The binder covers a largely helical patch on a macro domain-containing protein from the Cyanobacteriota/Melainabacteria group. Small and nonpolar residues make up much of this surface, alongside several lysines and neighboring loops. Nothing here is measured: the structures are models, and every verdict on binding comes from computation.

Target sequence: MPQKQLYSTTLVLWLGDITQSTADAIINDASPNLTPVRGPNKTIFTAAGAPLVTECKKVIDHQGPLQPTQNCVTDAGLLKVKYIIHAVGPNWQGGNAGEEQLLGSTYTNALKTAADHAMSSVSITPLGIGDHARYPVEKSALVAVHAIEEFCRADERLKQIQFMISDSFVYSVFQKALTS

Starting minibinder, 71 residues: SSREARRRRLRRLLRRLRAADPEEAKRLMKEEAKGDGDLAESFDALSGYDGTPEENKRYYISWVIYLLRKL

The binder meets this patch with helix 3, helix 4 and the loop between them. Each step makes one or more changes to the reference, the best design so far, and is judged against it.

## Step 1: Y59D + W63I

What happens when Y59D + W63I replaces two aromatic residues in helix 4?

Prediction: Predicted affinity falls sharply. Binder Y59 lies against target G49, A50 and V53, whereas aspartate reaches only A50. Isoleucine at 63 keeps target A50 and P51 but loses T54, and nearby contacts rearrange. Putting a charge against nonpolar surface is a plausible cost, though the changes are not tested separately.

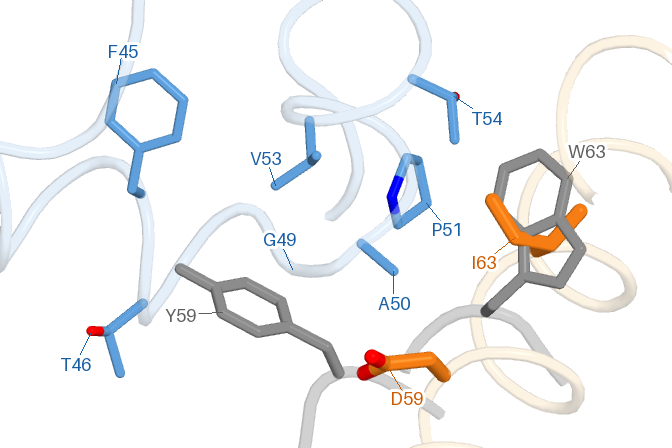
Y59D + W63I, with old side chains in gray, new ones in orange and target residues, including A50, P51 and V53, in blue. Only one of the repeated predictions is pictured each time, with dashes for its possible hydrogen bonds; only those that persist from model to model count as bonds in the text.

## Step 2: E41F + L46A + R69K

How does the binder fare with E41F + L46A + R69K?

Prediction: It is predicted to bind far worse. In the reference, binder E41 forms a salt bridge with target K58, while binder L46 and R69 touch target V53 and L78, respectively. The variant cannot be placed reliably, so blaming the missing charge or shorter side chains is only an inference.

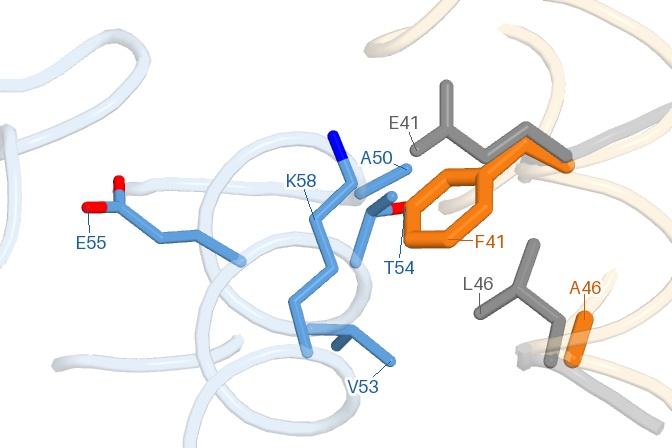
E41F and L46A, laid onto the reference pose, near target V53, T54 and K58.

## Step 3: S42A

What does S42A do in helix 3?

Prediction: Predicted affinity falls steeply. Binder S42 hydrogen-bonds to target T54, and alanine lacks the hydroxyl to do so. The variant's position on the target is uncertain, but the result suggests that this bond matters in the starting interface.

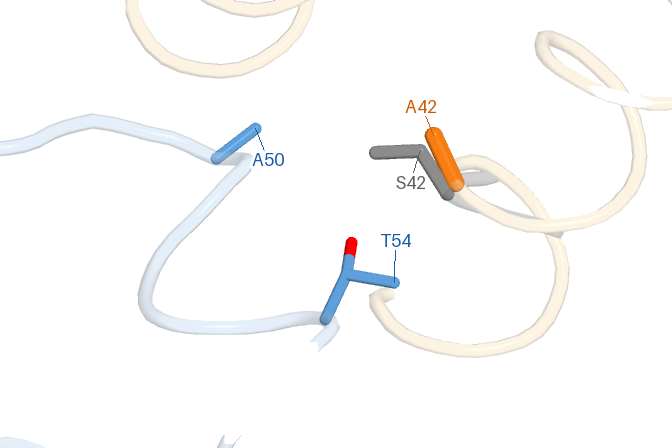
S42A beside target A50 and T54.

## Step 4: S62V

How does S62V in helix 4 affect the design?

Prediction: The variant is a much poorer predicted binder. Binder S62 hydrogen-bonds to the backbone of target A50. Valine has no hydroxyl, and its branched shape may crowd this close approach, although no dependable model of the complex emerges to show it.

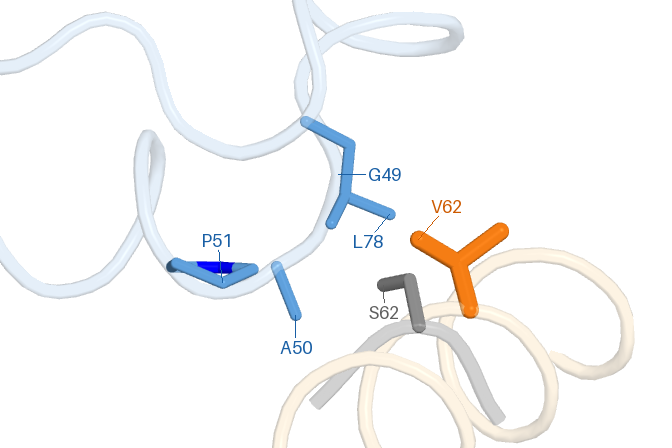
S62V with target G49, A50, P51 and L78.

## Step 5: E41W

What follows from E41W on its own?

Prediction: The design is predicted to bind much worse. Binder E41 rests against target T54 and pairs with the positive charge of target K58. Tryptophan is bulky and neutral, so losing the salt bridge is a likely cause. Its own contacts remain unresolved.

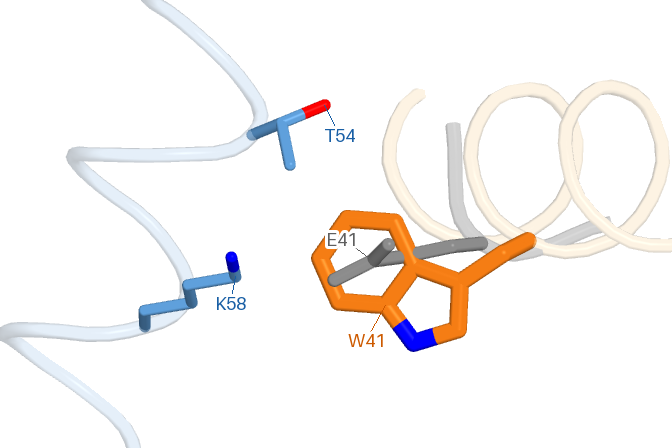
E41W next to target T54 and K58.

## Step 6: E41A + A45Q + R69Y

Where does E41A + A45Q + R69Y leave the binder?

Prediction: Predicted affinity falls a long way, and the starting design remains the reference. The changes remove the acid facing target K58, enlarge the small residue against target T54 and put a ring in place of the arginine beside target L78. Any could contribute, and the modelled placement is too uncertain to tell them apart.

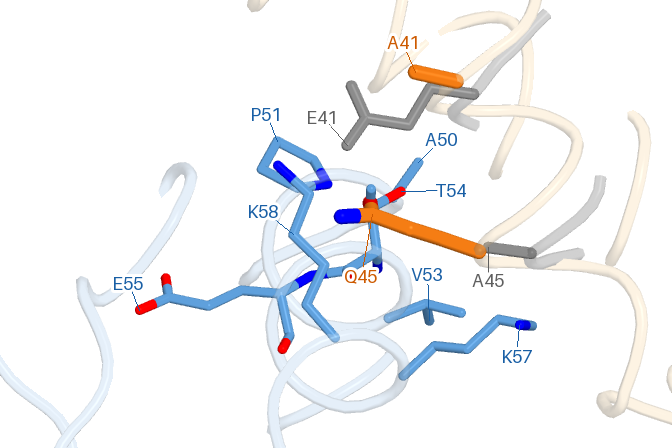
A45Q and E41A, superimposed on the reference pose, with target V53, T54, K57 and K58.

## Step 7: R58G + W63M + Y66W

What happens when helix 4 takes R58G + W63M + Y66W?

Prediction: Predicted affinity rises sharply, and this variant becomes the reference. Binder W66 keeps the tyrosine's contacts with target P51 and L78 and adds G77. Binder M63 stays on target A50 and P51 but leaves T54, while binder G58 gives up the arginine's contact with target T46. The hydrogen bond from binder S42 to target T54 also disappears.

Flexible methionine may let the helix settle more comfortably. Still, the contacts alone do not explain so large a gain, and no single change can take the credit.

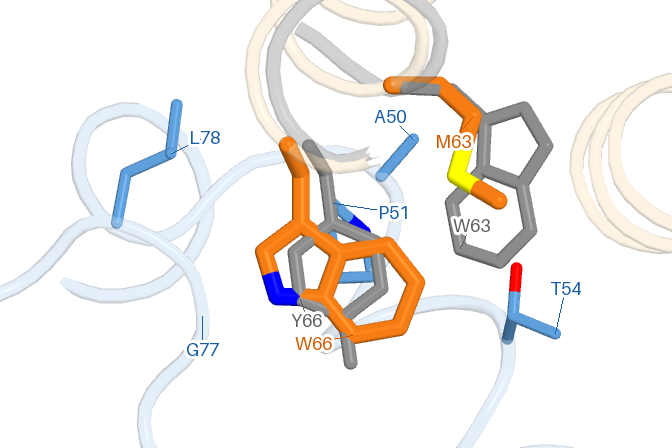
Y66W and W63M with target A50, P51, T54, G77 and L78.

## Step 8: E41V

How does the new reference respond to E41V?

Prediction: The result is a far poorer predicted binder. Valine only grazes target T54 and K58 and cannot form the glutamate's salt bridge. Farther away, binder I65 loses target L78. A short nonpolar side chain seems to lack both the reach and the charge this position needs.

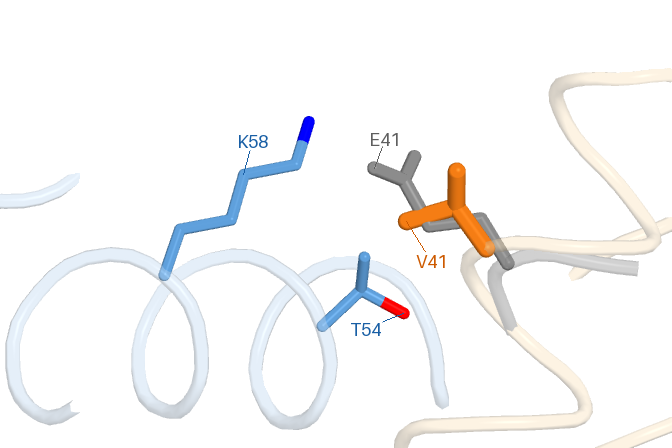
E41V near target T54 and K58.

## Step 9: E41K

What does reversing the charge with E41K do?

Prediction: Predicted affinity falls. Binder K41 makes no lasting contact with the target, and binder I65 again loses target L78. Repulsion from target K58 is possible, but neutral valine fares worse still, so the missing salt bridge is the likelier common explanation.

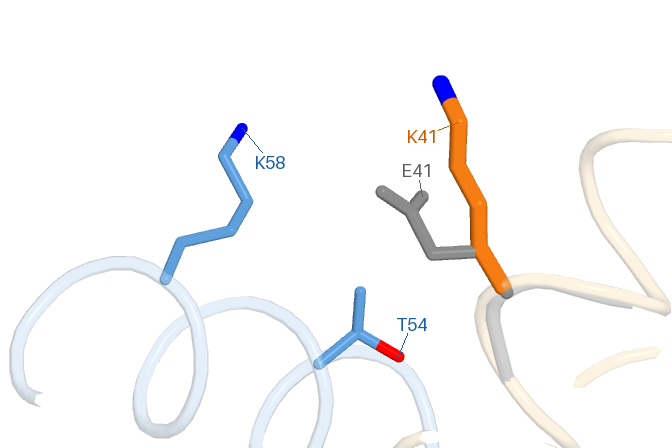
E41K alongside target T54 and K58.

## Step 10: S62F

What comes of placing a ring in helix 4 with S62F?

Prediction: The variant is predicted to bind far worse. In the reference, binder S62 nestles against target G49 and hydrogen-bonds to the backbone of target A50. Phenylalanine cannot make that side-chain bond and probably does not fit, though its placement is unreliable.

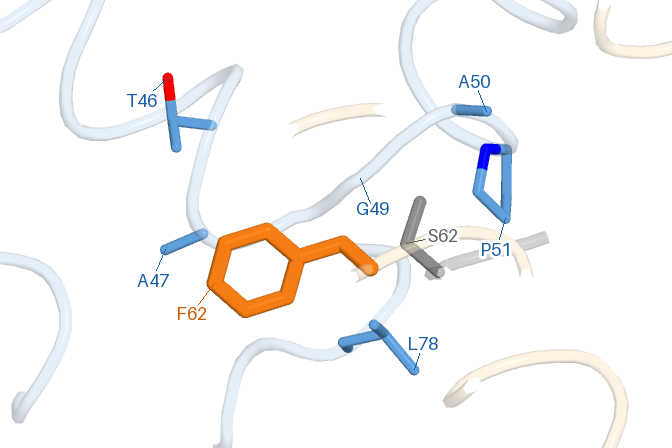
S62F among target T46, G49, A50, P51 and L78.

## Step 11: S62D + M63T

How do the adjacent changes S62D + M63T turn out?

Prediction: Predicted affinity falls heavily, and no well-defined complex emerges. Aspartate at binder 62 is polar, but it normally cannot donate a hydrogen bond as serine can, and it brings charge near the target backbone. Threonine may also cover target A50 and P51 less well than methionine does.

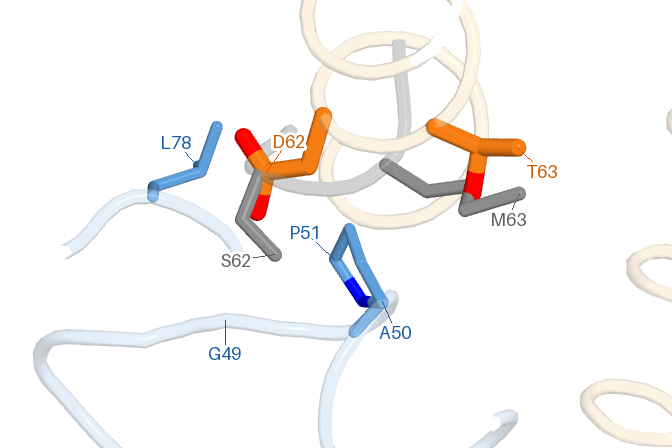
S62D + M63T with target G49, A50, P51 and L78.

## Step 12: E55W + W66M

What is the effect of E55W + W66M, toward opposite ends of helix 4?

Prediction: This is a much poorer predicted binder. The pair removes the binder's acidic partner for target K42 and the ring that covers target P51, G77 and L78. Either loss could loosen the helix, but the new contacts cannot be read with confidence.

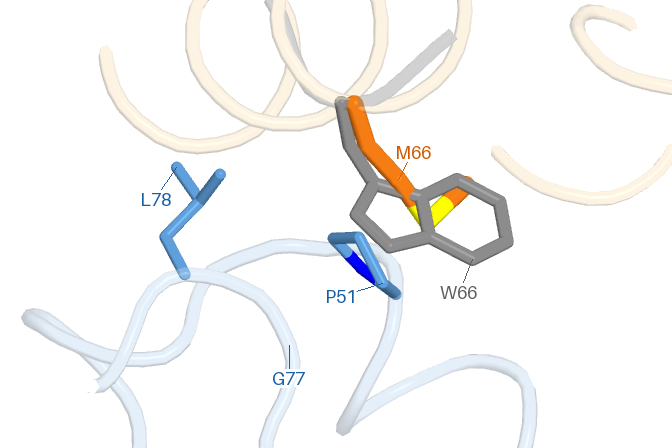
W66M, laid onto the reference pose, beside target P51, G77 and L78.

## Step 13: S42A

What does S42A do in the current reference?

Prediction: The design is predicted to bind better, and it becomes the reference. Binder S42 now only brushes target A50 and T54, and alanine retains a light touch on T54. Unlike in step 3, there is no hydrogen bond to the target to lose. Alanine's stronger preference for helices may therefore pay off, which would explain how one change gives opposite outcomes in two backgrounds.

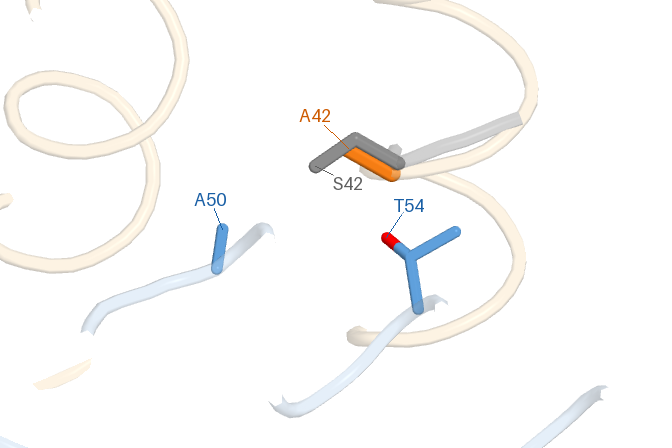
S42A shown with target A50 and T54.

## Step 14: D44N + E55A + Y59F

How does the design fare with D44N + E55A + Y59F?

Prediction: Predicted affinity falls steeply. The salt bridges from binder D44 to target K57 and from binder E55 to target K42 both vanish. Binder F59 keeps most of the tyrosine's contacts but loses target F45.

Elsewhere, binder L46 leaves target V53, and binder Y49 loses target T35 and its hydrogen bond to the backbone of target L34. The lost charge pairs probably matter, but the missing tyrosine hydroxyl may contribute too.

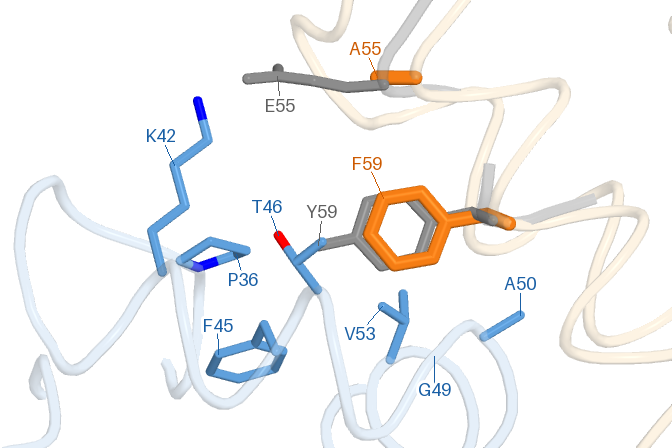
Y59F and E55A with target K42, F45, T46, G49, A50 and V53.

## Step 15: E55R + S62H

What results from E55R + S62H in helix 4?

Prediction: The binder is predicted to bind much worse. Arginine puts a positive charge where glutamate pairs with target K42, and histidine puts a ring where serine fits against target G49 and A50. Repulsion and crowding are reasonable guesses, with no trustworthy arrangement to check them against.

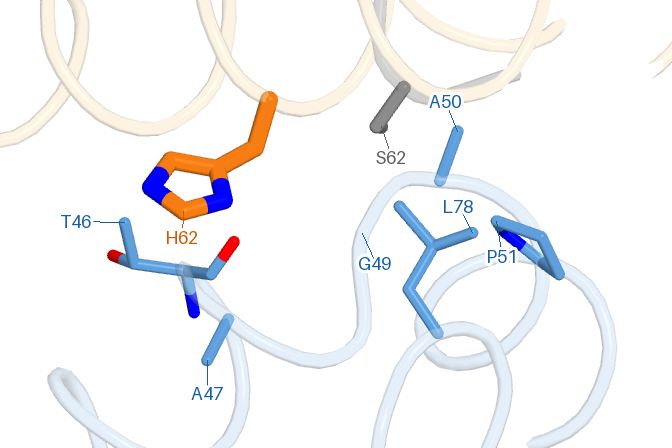
S62H near target T46, G49, A50, P51 and L78.

## Step 16: M29F + W66Y

What happens with M29F + W66Y, in helices 2 and 4?

Prediction: Predicted affinity rises, and both changes enter the reference. The restored binder Y66 touches target P51, G77 and L78, just as tryptophan does, and binder A45 gains target V53. Neither methionine nor phenylalanine at binder 29 holds a contact with the target, so any effect there may act through the binder's own fold. The changes are not separated, but tryptophan at 66 is evidently dispensable here.

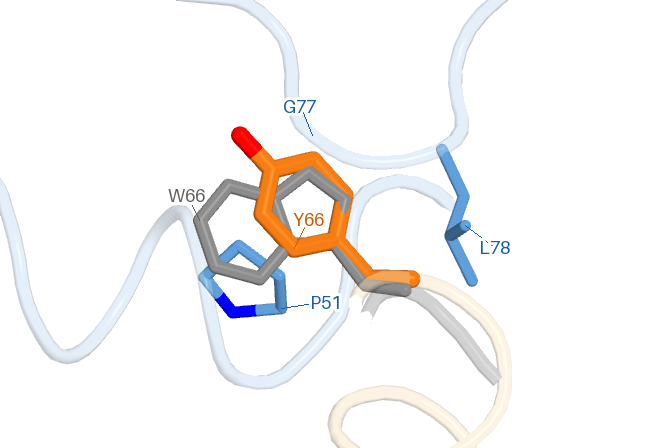
W66Y against target P51, G77 and L78.

## Step 17: L46F

How does L46F in helix 3 turn out?

Prediction: The variant is a far poorer predicted binder, so leucine stays. Both side chains touch target V53, and the contacts do not explain the drop. The larger, stiffer ring may simply fit less well.

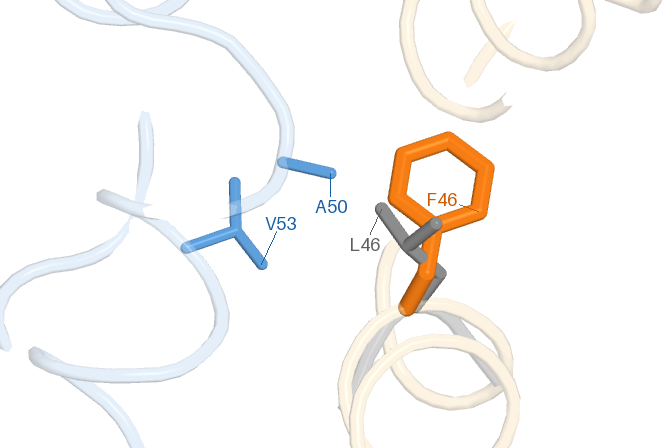
L46F beside target A50 and V53.

## The resulting design

The best design is the reference from step 16. It carries M29F + S42A + R58G + W63M, with position 66 back at its original tyrosine. It is predicted to bind far better than the start, and its interface is modelled with confidence.

Final sequence: SSREARRRRLRRLLRRLRAADPEEAKRLFKEEAKGDGDLAEAFDALSGYDGTPEENKGYYISMVIYLLRKL

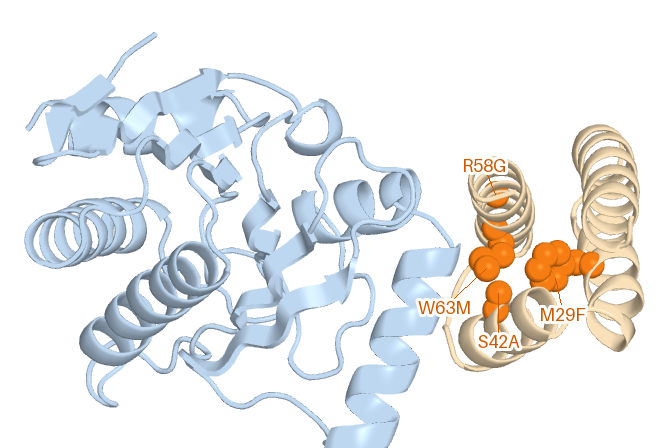
The whole final complex, with the target in pale blue, the binder in pale orange and side chains that differ from the start as orange spheres.

## What does this target want from a binder?

The predictions favor close nonpolar packing at the center. Binder Y59 spreads its ring over target F45, T46, G49, A50 and V53, while flexible binder M63 covers target A50 and P51. Binder A45 and L46 meet target V53. An aromatic residue at binder 66 spans target P51, G77 and L78, with binder I65 and R69 also against that leucine.

They also favor acids facing the target's lysines: binder E41, D44 and E55 pair with target K58, K57 and K42, respectively. The evidence is clearest for E41, the only one changed alone. Binder S62 and Y49 add hydrogen bonds to the target backbone at A50 and L34, respectively, and position 62 appears to need serine's small size and hydroxyl.

The predictions argue against removing those acids, replacing binder S62 or putting phenylalanine at binder 46. They favor alanine at binder 42 only where the serine's hydrogen bond to target T54 is already gone.